Substitutions in a nanobody designed against a bacterial peroxiredoxin

The target is a peroxiredoxin from Pseudomonadota, possibly a single domain of it: MDLLMIVSTPKAEPIALGLAGAAGRSGVEWGVFFTNDGVKALASADLVAALSSATISIACQDSWQHHMGEVRCPVELGSQTNNSLAVADAAKIVSL

The starting nanobody, numbered sequentially along its chain like the target: EVQLVESGGGLVQAGGSLRLSCVASGIDISNDRLAWYRQPPGNERDWVATIDGDRTLYADSVKGRFTVSRDNAKNTLYLQMNSLEPEDTATYYCWDQNNDIWGQGTLVTVSS

Predicted complex (target, then binder):
Amino acid sequence: MDLLMIVSTPKAEPIALGLAGAAGRSGVEWGVFFTNDGVKALASADLVAALSSATISIACQDSWQHHMGEVRCPVELGSQTNNSLAVADAAKIVSL
Amino acid sequence: EVQLVESGGGLVQAGGSLRLSCVASGIDISNDRLAWYRQPPGNERDWVATIDGDRTLYADSVKGRFTVSRDNAKNTLYLQMNSLEPEDTATYYCWDQNNDIWGQGTLVTVSS
Repeated sequence: MDLLMIVSTPKAEPIALGLAGAAGRSGVEWGVFFTNDGVKALASADLVAALSSATISIACQDSWQHHMGEVRCPVELGSQTNNSLAVADAAKIVSL
Repeated sequence: EVQLVESGGGLVQAGGSLRLSCVASGIDISNDRLAWYRQPPGNERDWVATIDGDRTLYADSVKGRFTVSRDNAKNTLYLQMNSLEPEDTATYYCWDQNNDIWGQGTLVTVSS
């Protein structure tokens, strides 16, 4: 994959949305991993809609359970192993 | 004490209307990103609507039947629910996303 974004804070939501839009428009292969407080960014319906162009969209299962509890996660739940595999496959990594 | 308190839930016939209120105390919610979620019995909590400044967003399932609004003078978030269906039966929660505070919920039951 060309680009992996790692979202670790809810304050990154506007930046993640902008990058997701740009990556979708340019046709690059991109993915995103949400971890820690960054899982709260998935409360953004605009961001979730933009994820439709992503090759992979995963939220850390432990982070989601801790911060969002019983809220249905709009993306696949995964682990740090999933993040390590995605990092190994990405040409560029942006940590937000 | 900081809290959000939902009210206005109850039993209503299909096709009916309800207005939910979420009153904040101990915090000022006038500039916050606020949302309504609902939890149907035995299910996960699903997003319903968001208000952020002047922008409002809605889940497809409430397709113009629900309207989220706020009254900053009363520190209150509202959800107007029209054309209610049995599938709208749930406990409704308000959430202040900026402060990460949930209300206790108000039960809405829609009978056929």

All structures and effects described here are predictions from a structural model, plausible but never measured.

The first mutant combines R33S in CDR1 with D100N in CDR3, and is expected to be a much weaker binder than the starting design, our initial reference. Binder R33 only grazes target E13 and S44, while binder D100 forms a salt bridge with target K40. Both charges disappear, and the model can no longer place the nanobody reliably. Either substitution could be responsible.

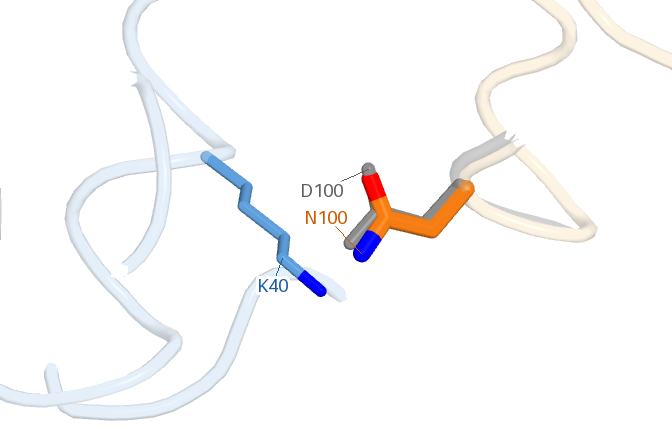
D100N laid onto the reference pose near target K40, with the old side chain gray, the new one orange and target residues blue. In every panel, a dashed line is a polar contact in that particular model; the discussion ignores those that don't recur across predictions.

With W95I, in CDR3, predicted affinity falls sharply. The tryptophan rests against target A43 and M68, whereas the mutant has no dependable binding pose. Isoleucine is also hydrophobic, but it is smaller and branches near the backbone, so it probably cannot cover this patch as a flat ring does.

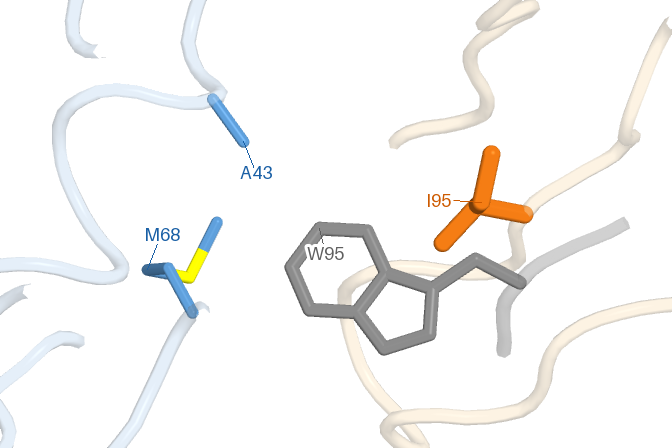
W95I with target A43 and M68.

Pairing R55Y in CDR2 with D100Y is predicted to be very harmful. In the reference, binder R55 forms a salt bridge with target D46. Neutral tyrosines can keep neither this ion pair nor the one with target K40, and no clear pose emerges. The result does not tell us how either tyrosine would fare alone.

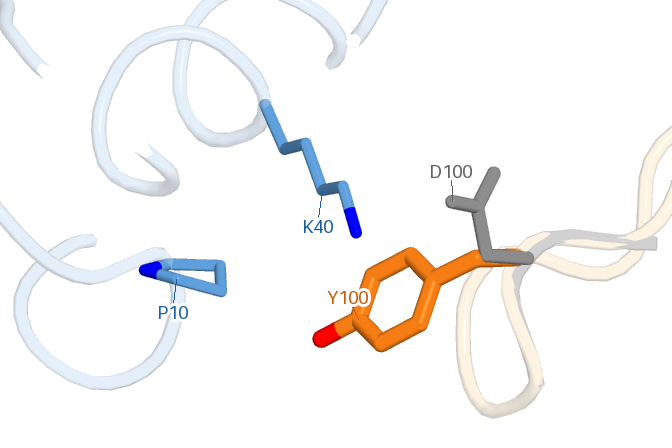
D100Y laid onto the reference pose, with target P10 and K40.

L57R in CDR2, together with D100T, brings a large drop in predicted affinity. Binder L57 lies at the edge of the interface, in faint contact with target A45 and D46. An arginine there might seem suited to the nearby acid, but the model finds no convincing arrangement. Threonine also gives up the salt bridge to target K40, so the cause is ambiguous.

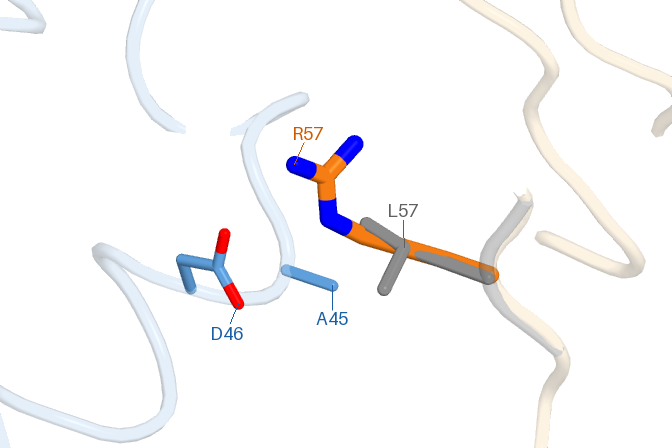
L57R laid out beside target A45 and D46.

On its own, L57F is expected to make a weaker binder. The leucine's light touch on target A45 and D46 gives way to an uncertain pose. So slight a contact does little to explain the loss, though a rigid ring may fit this edge less easily than leucine.

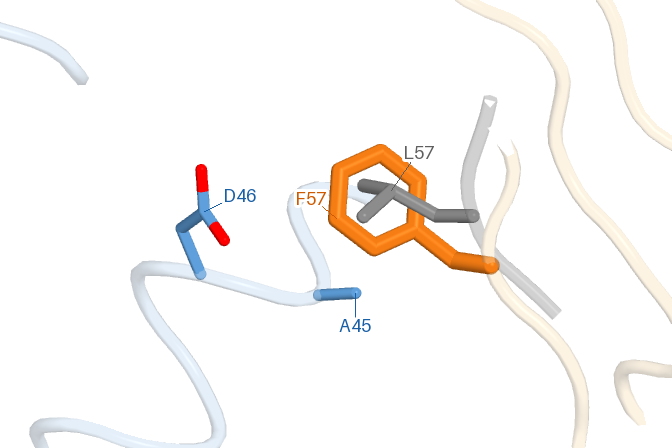
L57F with target A45 and D46.

Predicted affinity falls steeply when L57Y is combined with W95F. Phenylalanine offers target A43 and M68 a smaller ring than tryptophan, and tyrosine adds bulk beside target A45 and D46. The complex is poorly defined. Since a ring at binder position 57 is already unfavorable in L57F, we cannot assign the loss to W95F.

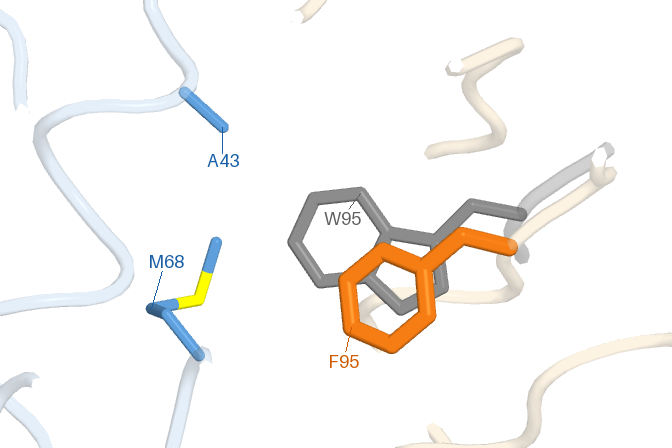
W95F with target A43 and M68.

The single substitution D100E is predicted to be harmful. Glutamate keeps the negative charge that pairs with target K40, but carries it one methylene farther out, and the pose becomes unreliable. Charge alone is evidently not enough here, and the shape and reach of the side chain probably matter too.

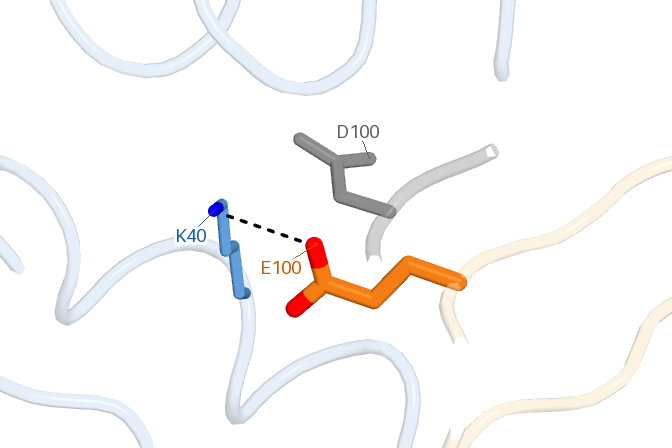
D100E with target K40.

R55T is expected to give a far weaker binder. Threonine is short and neutral, so it cannot reproduce the arginine's salt bridge with target D46, and the nanobody has no settled position. With nothing else changed, this mutant points to binder R55 as an important part of the interface.

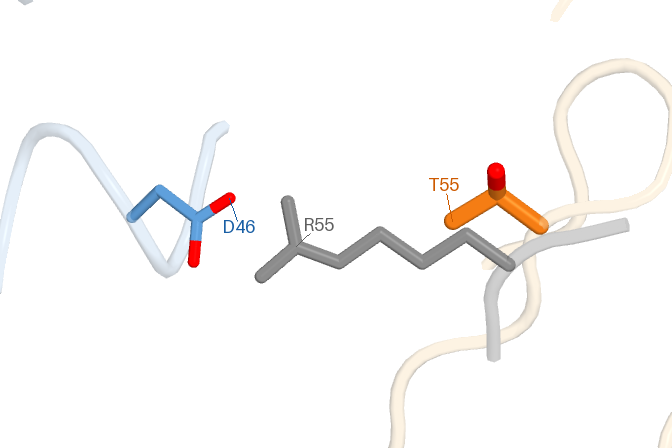
R55T with target D46.

For R55D with D100E, the fall in predicted affinity is large. Aspartate at binder position 55 would face target D46 with the same charge, turning an attraction into a likely repulsion. The model offers no trustworthy pose. This pair fares worse than D100E alone, which suggests that the charge reversal adds a cost of its own.

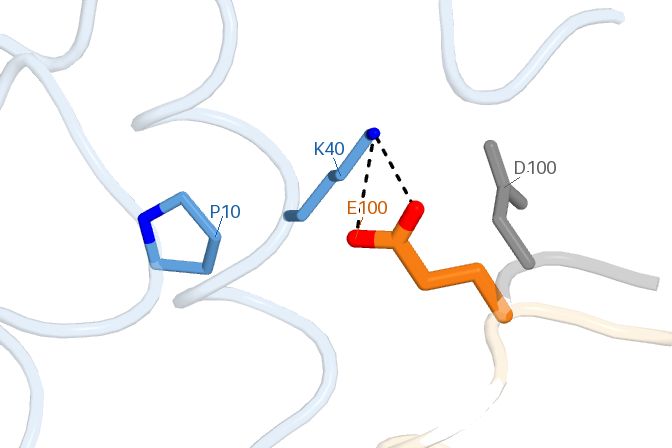
D100E with target P10 and K40.

A mutant carrying S30R in CDR1 and D100A is predicted to bind much more weakly. Binder S30 has no lasting contact with the target, while alanine at position 100 drops the salt bridge to target K40 and offers little surface in exchange. That is the likelier reason the pose is lost, although an effect of the new arginine cannot be excluded.

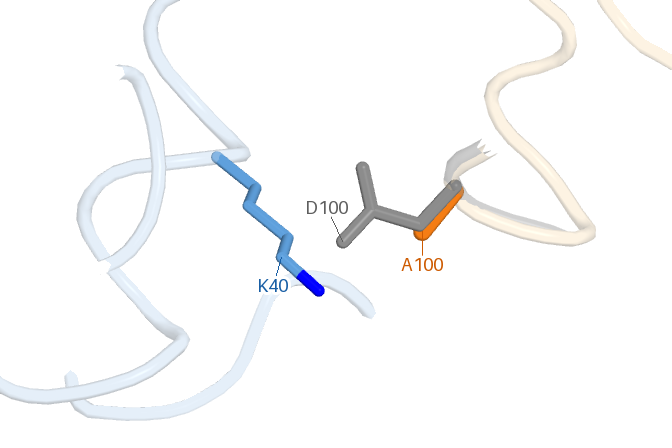
D100A laid onto the reference pose, with target K40.

I29V, also in CDR1, is predicted to be harmless, with no clear gain either. Neither the isoleucine nor the valine makes steady contact with the target, so trimming one carbon presumably goes unnoticed at the interface. The starting design remains the reference.

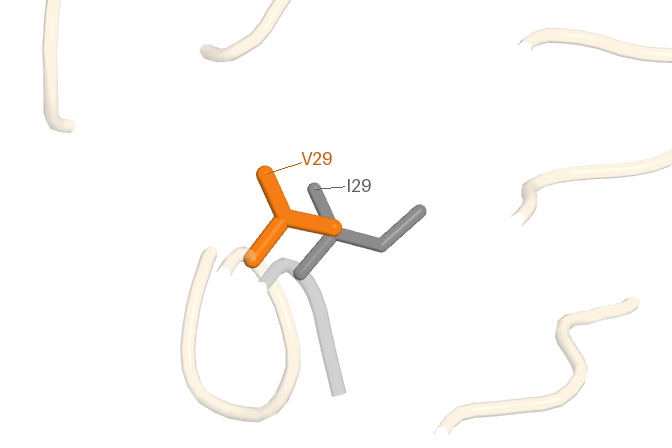
I29V, with no target residue close enough to be drawn.

Combining R55L with D100A lowers predicted affinity greatly. The binder loses the charges that pair with target D46 and K40, and the model cannot settle on a complex. Leucine retains some of arginine's hydrocarbon bulk, but has no polar group to offer a carboxylate.

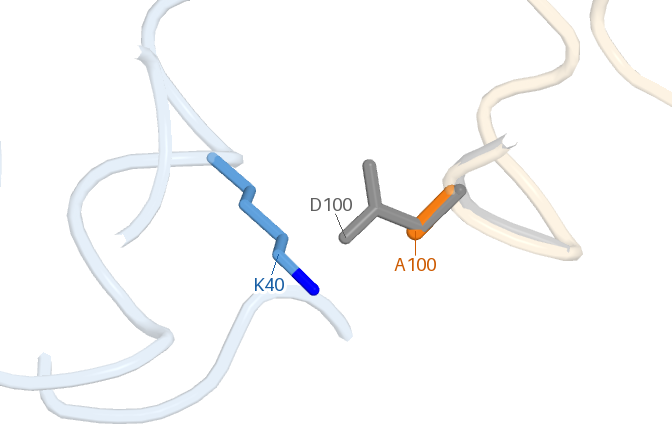
D100A laid onto the reference pose beside target K40.

By itself, D100V is predicted to be very harmful. The salt bridge with target K40 is no longer possible, and the binding mode becomes uncertain. A short, branched hydrophobic side chain seems to supply nothing that makes up for the lost ion pair.

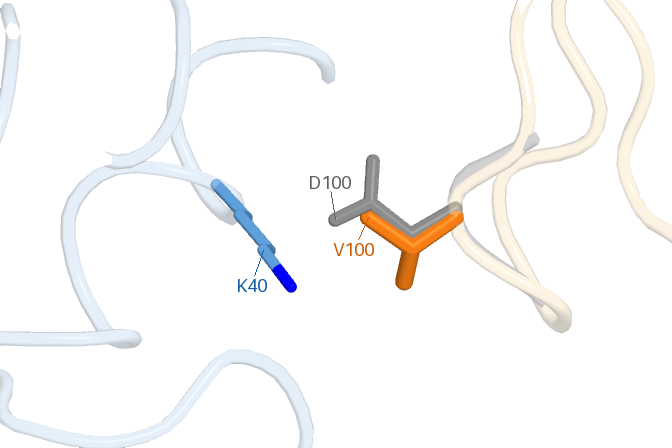
D100V laid onto the reference pose, with target K40.

R33N is expected to be a weaker binder. Although binder R33 only brushes target E13 and S44, the mutant lacks a well-defined pose. The long, positive arginine may be attracted to the glutamate even without a firm contact, in a way that a short, neutral asparagine cannot be.

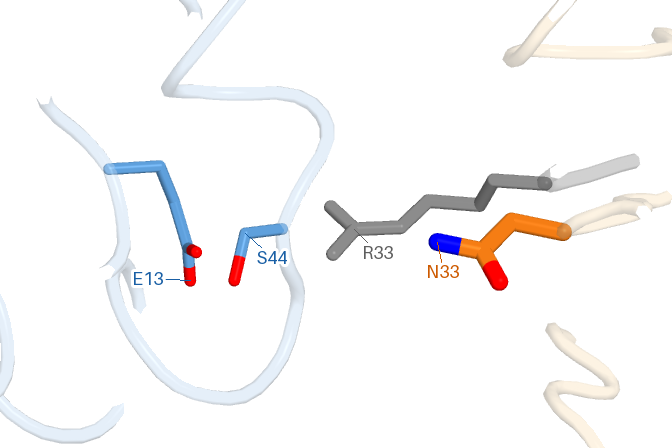
R33N with target E13 and S44.

Predicted affinity drops a long way with R55A. Alanine removes nearly all of the side chain that reaches target D46, and again no reliable complex forms in the model. Every mutant that replaces binder R55 has fared badly, and the lost salt bridge is the simplest explanation they share.

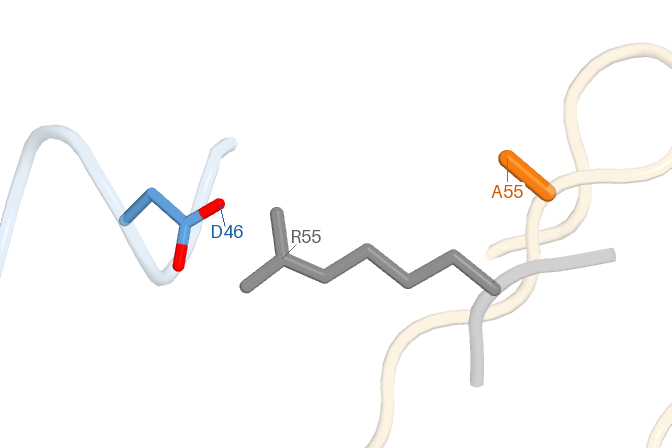
R55A with target D46.

W95Y together with D100F is predicted to be helpful. Binder F100 gives up the salt bridge and instead lies against target P10 and K40. Proline's ring and the hydrocarbon stem of lysine both make good surfaces for an aromatic side chain, which may explain why phenylalanine is accepted where the smaller valine is not. Binder Y95 has only a slight contact with target A43 and no longer packs against M68. Elsewhere, binder R33 gains a hydrogen bond to target S44, and binder Q97 comes to rest on target A43.

These gains hint at a small resettling of the interface, but neither substitution can take the credit alone. The earlier D100Y is no fair test of a ring at this position, because that mutant also lacked R55. Both W95Y and D100F are carried forward in the new reference.

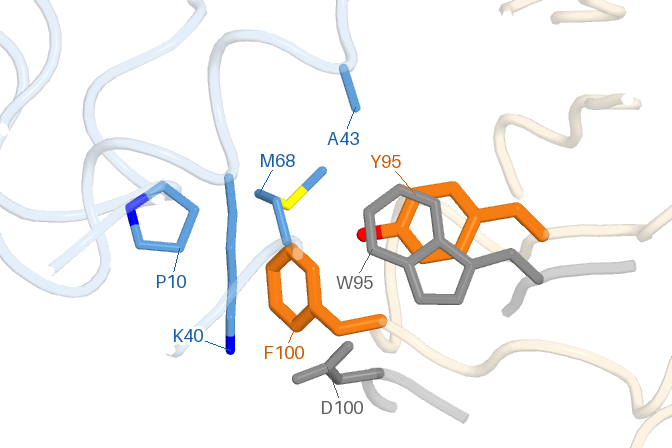
D100F and W95Y with target P10, K40, A43 and M68.

Adding Q97L in CDR3 makes predicted affinity rise. Both the glutamine and the leucine sit against target A43, so the partner stays the same while the chemistry changes. Alanine's methyl group cannot hydrogen bond with an amide, and a nonpolar leucine is probably the better match. Binder Y95 now also packs against target A43. This mutant becomes the reference.

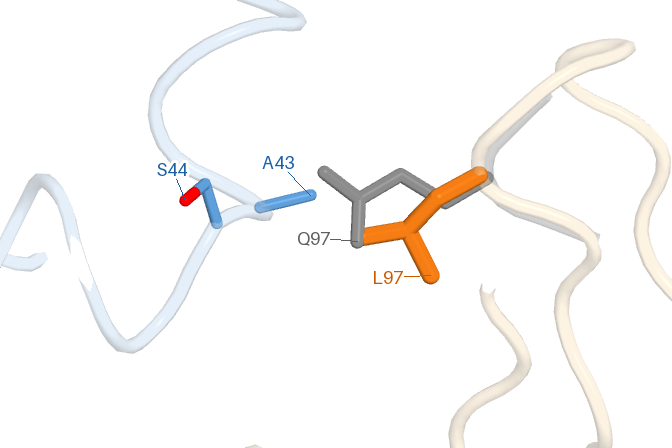
Q97L with target A43 and S44.

Y95W, which restores the original tryptophan, is expected to make a much weaker binder than this reference. Tyrosine fits against target A43, but with tryptophan the model loses its clear pose. The larger ring, acceptable in the starting design, may be too bulky alongside binder L97 and F100. The preferred residue at a position can depend on the rest of the loop, and Y95 stays.

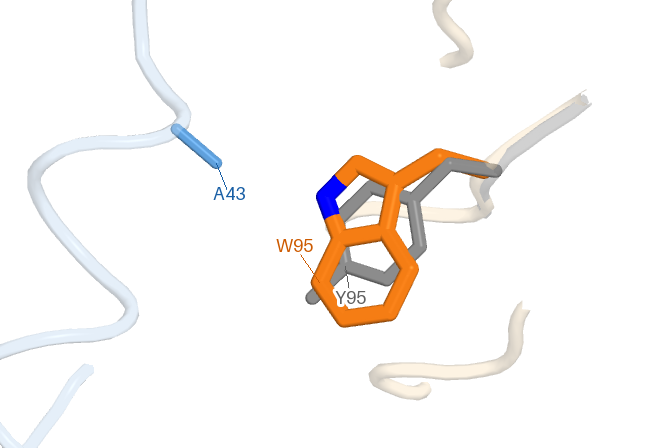
Y95W with target A43.

The best design overall carries W95Y, Q97L and D100F, all in CDR3. Its predicted affinity is far higher than that of the starting design, though the modelled interface is only moderately confident.

Its sequence is: EVQLVESGGGLVQAGGSLRLSCVASGIDISNDRLAWYRQPPGNERDWVATIDGDRTLYADSVKGRFTVSRDNAKNTLYLQMNSLEPEDTATYYCYDLNNFIWGQGTLVTVSS

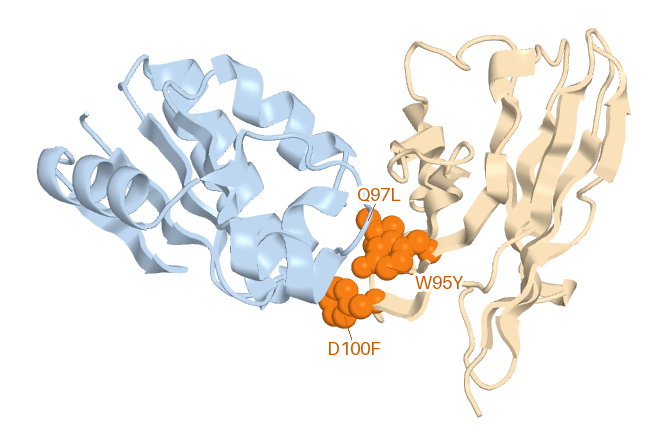
The whole final complex, with the target pale blue, the binder pale orange and the side chains that differ from the start as orange spheres.

Against this target, the predictions favor aromatic and nonpolar side chains in CDR3. Binder Y95 and L97 cover the helical target residue A43, and binder F100 covers target P10 and K40. Beside this patch, they favor long, positive side chains facing the target's acids. Binder R55 pairs with target D46, while binder R33 forms a salt bridge with target E13 in the final design and a hydrogen bond with target S44.

The nanobody's framework carries the rest of the modelled interface, chiefly along the target loop from E70 to R72. Binder Y37, R45 and W102 pack against target V71, and binder E44 and D46 form salt bridges with target R72. Binder Q39 hydrogen bonds to target E70, the backbone of binder R45 pairs with that of target E70 and R72, and binder W47 rests on target A45. None of these positions was varied, so their importance is inferred from the structure alone. The same goes for a possible weak spot, where binder D52 lies near the like charge of target D46.

The predictions argue against replacing binder R33 or R55, putting an aromatic ring at position 57, or trading the aspartate at 100 for valine or glutamate. At binder position 95, they disfavor isoleucine in the original loop and tryptophan once L97 and F100 are present. What they favor most is keeping both arginines while fitting Y95, L97 and F100 together against the target.